Fitting a nanobody to an AlpA family regulator

A lone leucine sits on a helix in a site otherwise crowded with arginines and aspartates. It belongs to our target, an AlpA family transcriptional regulator from Rhodanobacteraceae, and our binder is a nanobody. Every structure and outcome here is computed, with no experiment behind it.

Target sequence: MQSAPARQPLQWLRLPDLITRRRRSRSATYRDIEDGLFPPPVRLGANSSVWPEFEVDAIDRARLAGASDDDIRALVAQQVQNRKAAA

Starting nanobody: QVQLVESGGGLVQAGDSLRLSCAASGLTFSDYLTGWFRQAPGREREFVASIFPNGNPIYGTDSVKGRFAISRDNAKNTMYLQMNSLKPEDTAVYYCAALRSGDSREIKTYWGQGTQVTVSS

Folding the sequences together gives this model.
Amino acid sequence: MQSAPARQPLQWLRLPDLITRRRRSRSATYRDIEDGLFPPPVRLGANSSVWPEFEVDAIDRARLAGASDDDIRALVAQQVQNRKAAA
Amino acid sequence: QVQLVESGGGLVQAGDSLRLSCAASGLTFSDYLTGWFRQAPGREREFVASIFPNGNPIYGTDSVKGRFAISRDNAKNTMYLQMNSLKPEDTAVYYCAALRSGDSREIKTYWGQGTQVTVSS
């Protein structure tokens, strides 16, 4: 699987953006997070949750390519680890 | 039943253009994450381009970006891949794919049968 270009200006997605582009509800999205199949949000203060677009892009492309749930869990774990390294 | 049918492949010379089409039945493209992949003999299937339900495209490598353009005609329920400035390295079987994005826990990718693109030097 070829990755998308990783270097773009950092864009953030909010939950309504995710629901619209992915056609998955709020509850389905949080179920995916609980199951390790979608990265957790980044908290911006007490009331704001956002996701880096490049992480969401990678998940969506991997799924389109037929990635298994275990493949996705590995990708998500790497994404979360990458956030820690960049902090 | 979901069925994806690619067309528009063929034998062309380097520098030529081709437009691939993917017609769908049993699903509505605008409700799916959809895209194009390609596979050359002996190689892993490679992502080429995708288009989200909201219409935003994503492209694979920089060499594809700028030469290829993905589009969708919702009225015809058909997705296209315009391929310009073709190179021998673009030789592959091209597949369209669709991923249902609804609330189902069962996530499934539907694949077409593929269309051959051969670019001679």

Numbering runs sequentially along each chain rather than following an antibody scheme. Mutations are always in the binder, and each mutant is built on and compared with the incumbent, the best design so far.

Problem: Pro53 in CDR2 rests against target Arg23, while Asp103 in CDR3 hydrogen-bonds to target Ser25 and Arg31. If we introduce Pro53Asn and Asp103Glu, does binding go down?

Solution: Yes, predicted binding drops sharply, and no reliable complex emerges. Glutamate may overreach the Ser25 contacts, or the loop may miss proline's rigidity.

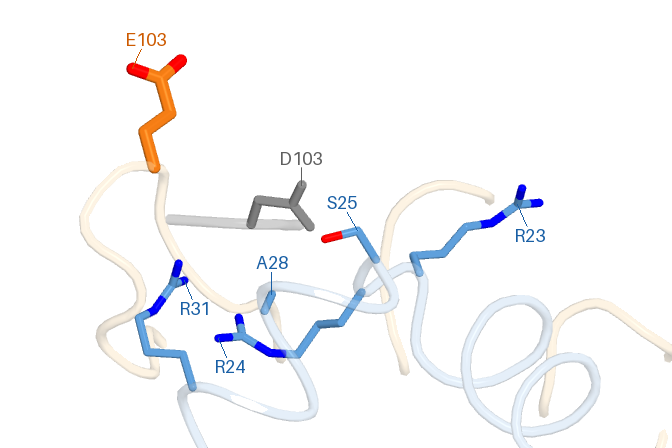
Asp103Glu near target Ser25 and Arg31, with the old side chain gray, the new one orange and target residues blue. Only one of the repeated predictions is pictured each time, with dashes for its possible hydrogen bonds; the text follows the consensus of the predictions, so the two can differ.

Problem: Asn56 in CDR2 has no steady contact with the target. Is Asn56Ser favourable or unfavourable?

Solution: Strongly unfavourable in the prediction, which cannot settle on a pose. Contacts don't explain this; perhaps the asparagine supports the loop's shape.

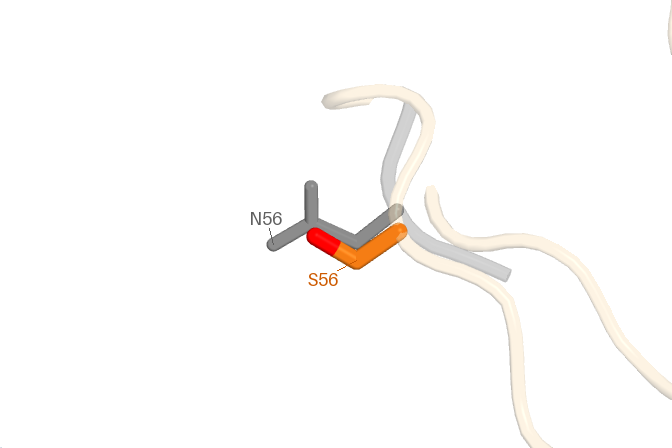
Asn56Ser, with no target residue close enough to draw.

Problem: Near Asp103 and its hydrogen bonds, binder Arg105 lies against target Arg31 and forms a salt bridge with target Asp35. How would Asp103Thr with Arg105Ala change the interaction?

Solution: It is expected to weaken it, and the pose becomes uncertain. Alanine cannot form the salt bridge, though either mutation could be responsible.

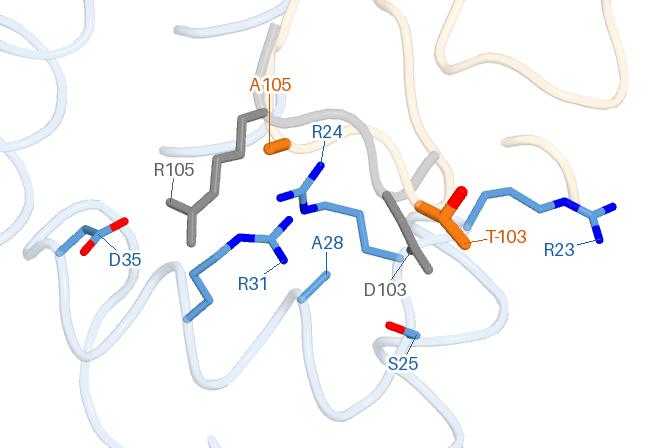
Asp103Thr and Arg105Ala near target Ser25, Arg31 and Asp35.

Problem: In CDR3, Ser101 hydrogen-bonds to the target backbone at Arg22, and Thr109 does so at Arg63 and Leu64. Is binding lost with Ser101Arg and Thr109Gln?

Solution: Yes, modelled binding declines steeply, leaving no trustworthy pose. Short hydroxyl side chains may reach the backbone at a distance longer ones cannot match.

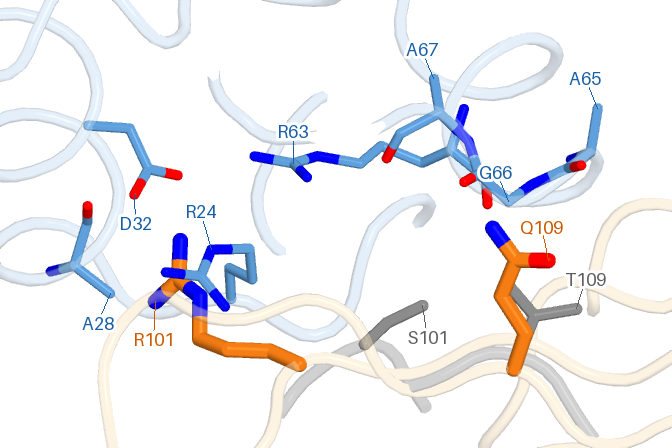
Ser101Arg and Thr109Gln, with target residues including Arg24 and Arg63.

Problem: Ile107 in CDR3 leans on target Arg63. Would Ile107Arg make the binder better?

Solution: Probably, yes: the predicted gain is large, and this mutant becomes the incumbent. Arg107 still leans on Arg63, but puts positive charge near both it and target Arg24. That would normally repel, so the contacts leave the gain unexplained.

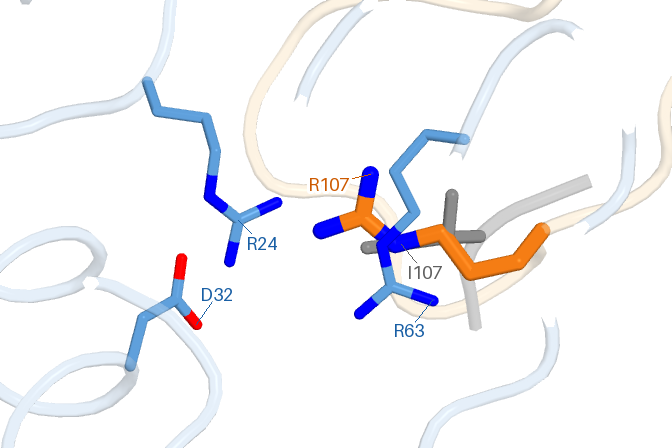
Ile107Arg near target Arg24, Asp32 and Arg63.

Problem: In CDR3, Leu99 sits against target Arg63 and Leu64, and the Gly102 backbone hydrogen-bonds to target Arg23 and Arg24. Do Leu99Pro and Gly102Arg lower binding?

Solution: Yes, computed binding falls a long way. Pro99 only grazes Leu64, and Arg102 trades the hydrogen bonds for a like-charge contact with Arg23. New salt bridges form elsewhere, but binder Ser30 and Asp31 release Arg23, and binder Leu33 leaves Leu64. The loop probably needs its original shape.

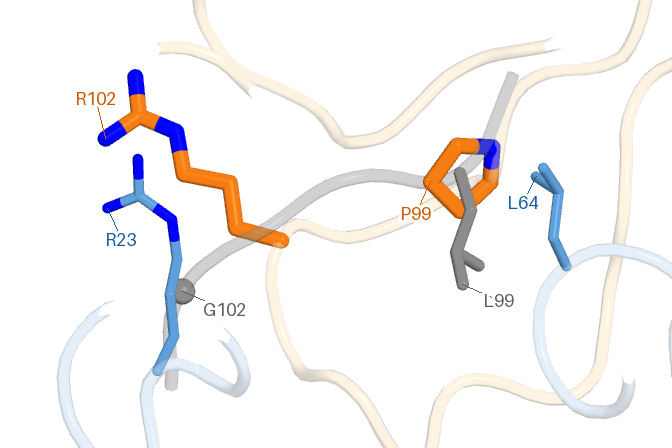
Gly102Arg and Leu99Pro near target Arg23 and Leu64.

Problem: Ile58 in CDR2 contacts target Asp57, and Ala98 in CDR3 just brushes target Leu64. Is Ile58Tyr with Ala98Val favourable or unfavourable?

Solution: Unfavourable, by prediction. Tyr58 shifts to target Arg61, while Val98 still only brushes Leu64. CDR3 gains contact with target Arg31, but binder Ser30, Phe52 and Asn54 each lose a contact, suggesting a slight repositioning.

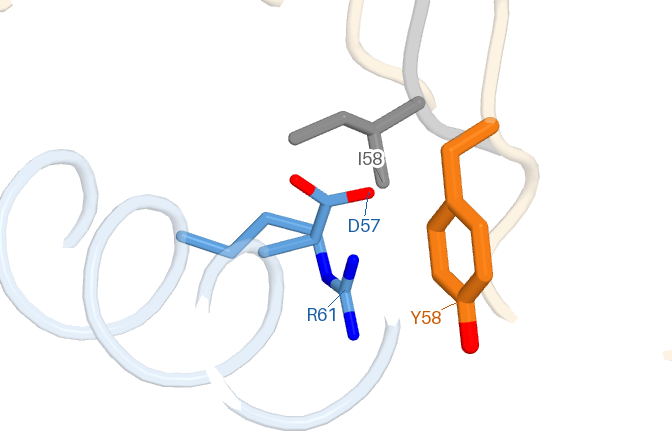
Ile58Tyr near target Asp57 and Arg61.

Problem: In the incumbent, Ile58 meets target Asp57, and Ser101 only skims target Arg22 and Arg23. How would Ile58Thr with Ser101Glu change the interaction?

Solution: It likely wouldn't: predicted binding is about level, and the incumbent stays. Glu101 settles against both arginines without a salt bridge, Thr58 eases off Asp57, and binder Gly102 loses its bond to Arg23. Gains and losses may cancel.

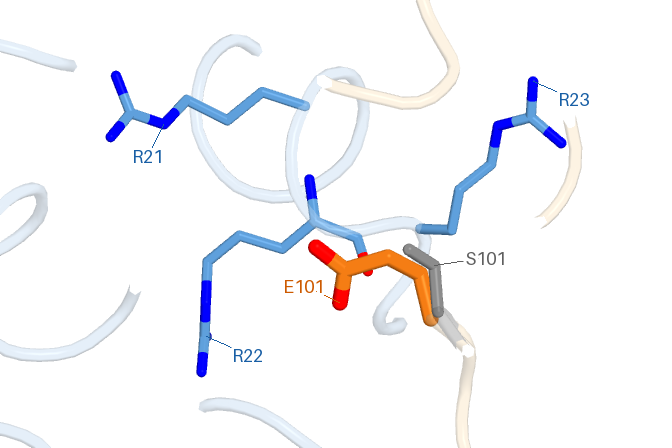
Ser101Glu near target Arg21, Arg22 and Arg23.

Problem: Phe52 in CDR2 lies against target Arg21 and Asp60, and Ile58 against target Asp57. Is binding lost with Phe52Tyr and Ile58Tyr?

Solution: No, the model shows a gain, and both mutations enter the incumbent. Tyr52 keeps its contacts, adds target Arg22, and hydrogen-bonds to Asp57 and Asp60. Tyr58 spans Asp57 and target Arg61. A hydroxyl plausibly suits these carboxylates, although neither mutation is tested alone.

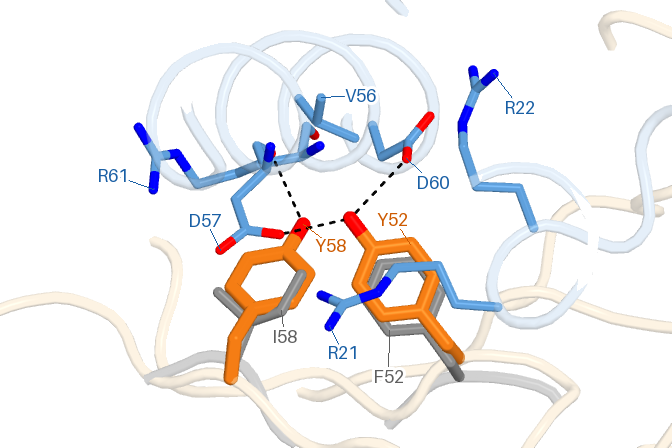
Phe52Tyr and Ile58Tyr near target Arg21, Asp57, Asp60 and Arg61.

Problem: Binder Ala98 makes only glancing contact with target Leu64. Would Ala98Arg make the binder better?

Solution: Probably not; the prediction is far worse and gives no dependable pose. The base of CDR3 may lack room for a larger side chain, which would also fit the valine mutant.

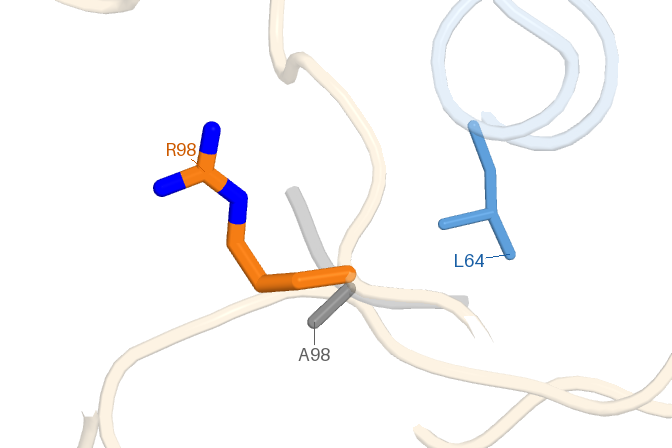
Ala98Arg near target Leu64.

Problem: Binder Pro53 rests on target Arg23. If we introduce Pro53Tyr, does binding go down?

Solution: Yes, it drops in the model. Yet Tyr53 touches target Arg21, Arg22 and Arg23 and adds a backbone hydrogen bond to Arg21. Contacts don't account for the loss; as with asparagine here, proline's stiffness may be missed.

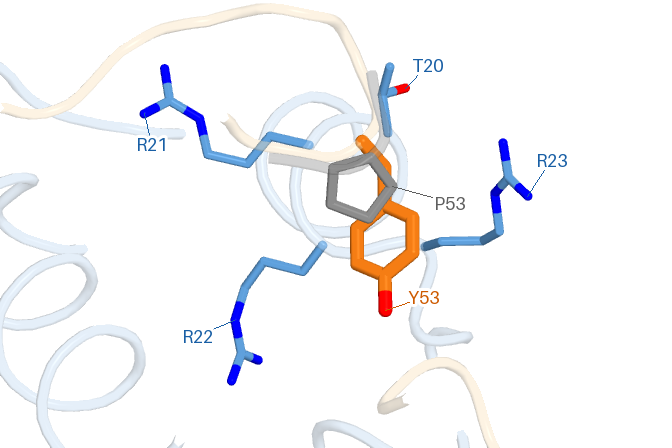
Pro53Tyr near target Arg21, Arg22 and Arg23.

Problem: Ala97 in CDR3 contacts target Leu64, while Asp103 hydrogen-bonds to target Ser25 and touches target Ala28. Is Ala97Ser with Asp103Arg favourable or unfavourable?

Solution: It is computed to be unfavourable. Ser97 keeps its contact, but Arg103 loses those of the aspartate and merely grazes target Arg24. CDR2 also loosens. A short acid probably suits this basic stretch, though Ser97 could contribute.

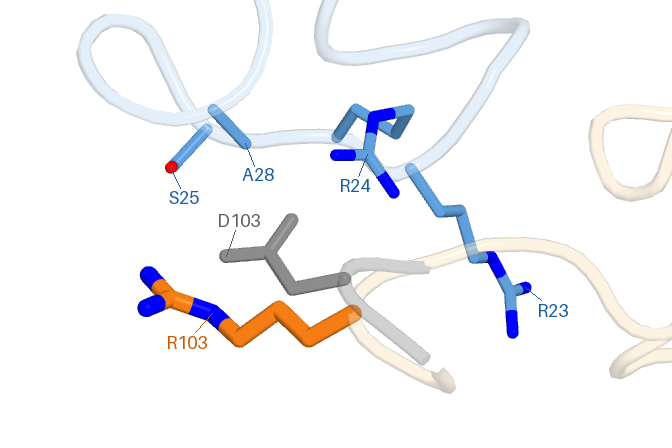
Asp103Arg near target Arg24, Ser25 and Ala28.

Problem: Asn54 in CDR2 nestles against target Thr20 and Arg21. How would Asn54Trp change the interaction?

Solution: It is predicted to weaken it. Trp54 hardly reaches Thr20 and loses Arg21. Binder Ser101 gains contact with target Arg23, but Tyr58 slips off target Asp57. The ring seems too bulky to sit where asparagine does.

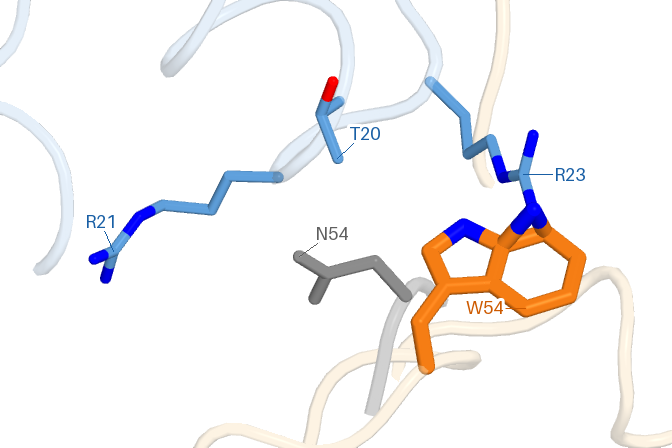
Asn54Trp near target Thr20, Arg21 and Arg23.

Problem: Binder Gly35, in CDR1, lies at the edge of target Leu64, and Asn54 meets target Thr20 and Arg21. Is binding lost with Gly35Ile and Asn54Gln?

Solution: Yes, expected binding declines sharply, with no credible docking. Isoleucine may crowd Leu64, or glutamine may be too long for its spot.

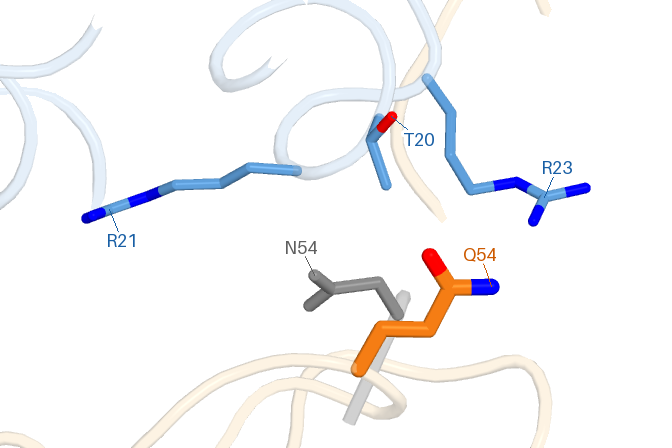
Asn54Gln near target Thr20, Arg21 and Arg23.

Problem: Tyr32 in CDR1 has no lasting target contact, and Ser104 in CDR3 lightly touches target Arg24. Would Tyr32Ser with Ser104Gly make the binder better?

Solution: Probably, yes; the prediction improves, and the incumbent takes both. Ser32 remains out of contact, while the Gly104 backbone hydrogen-bonds to Arg24. Binder Pro53 and Ser101 engage target Arg22, although Leu99 leaves target Leu64. Glycine's flexibility may let the loop settle, but the two mutations can't be separated.

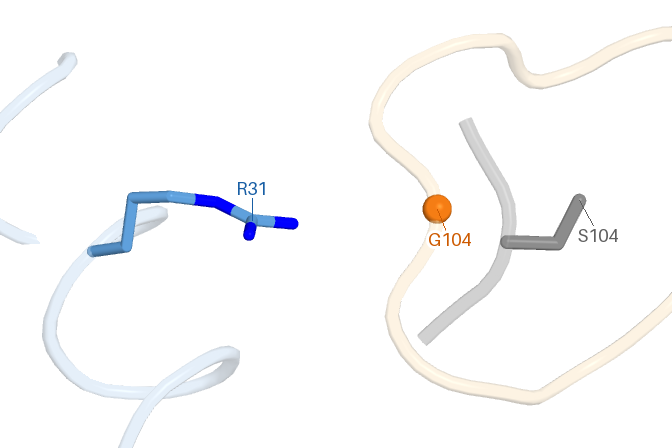
Ser104Gly near target Arg31.

Problem: Binder Gly35 skims target Leu64, and Arg105 lies along target Arg31 while pairing with target Asp35. Do Gly35Ile and Arg105Lys lower binding?

Solution: Yes, predicted binding plunges and the pose is unresolved. Gly35Ile is suspect, since both mutants carrying it fare this way. Lysine keeps the charge, but may also miss arginine's flat, stackable tip.

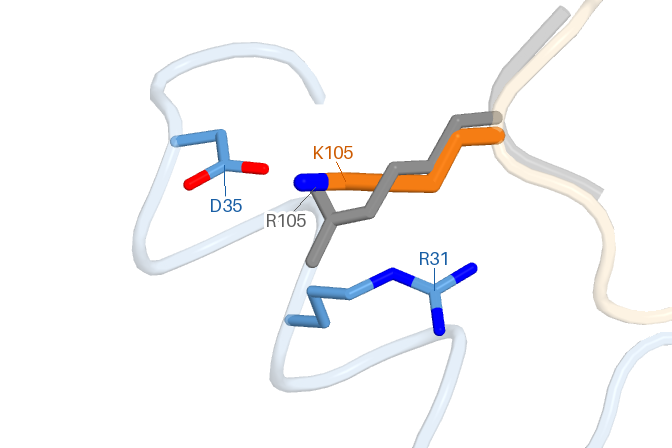
Arg105Lys near target Arg31 and Asp35.

The best design carries Tyr32Ser, Phe52Tyr, Ile58Tyr, Ser104Gly and Ile107Arg. It is predicted to bind far better than the start, with a confidently modelled interface.

Final nanobody: QVQLVESGGGLVQAGDSLRLSCAASGLTFSDSLTGWFRQAPGREREFVASIYPNGNPYYGTDSVKGRFAISRDNAKNTMYLQMNSLKPEDTAVYYCAALRSGDGRERKTYWGQGTQVTVSS

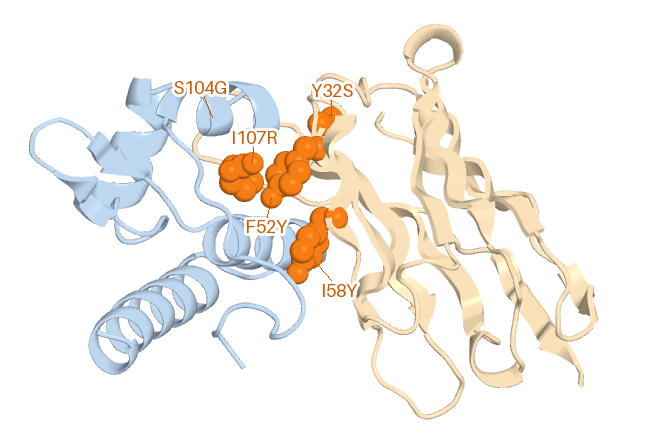
The final complex, with the target pale blue, the binder pale orange and changed side chains as orange spheres.

So what does this target want? The predictions favor a nonpolar cradle for target Leu64 and Ala65, built from binder Leu33, Phe37, Ala97 and Trp111, with Thr109 bonding to the backbone alongside. They favor tyrosines at binder positions 52 and 58, facing target Asp57, Asp60 and Arg61, and compact Pro53 and Asn54 against target Thr20 to Arg23.

In CDR3, they favor flexible Gly102 and Gly104 for backbone bonds to target Arg23 and Arg24, a short Asp103 at target Ser25, Arg105 at target Asp35, and Arg107 against target Arg63. They argue against bulk at binder positions 35, 54 and 98, and against replacing Pro53 or Asn56, though some of that evidence comes from paired mutations.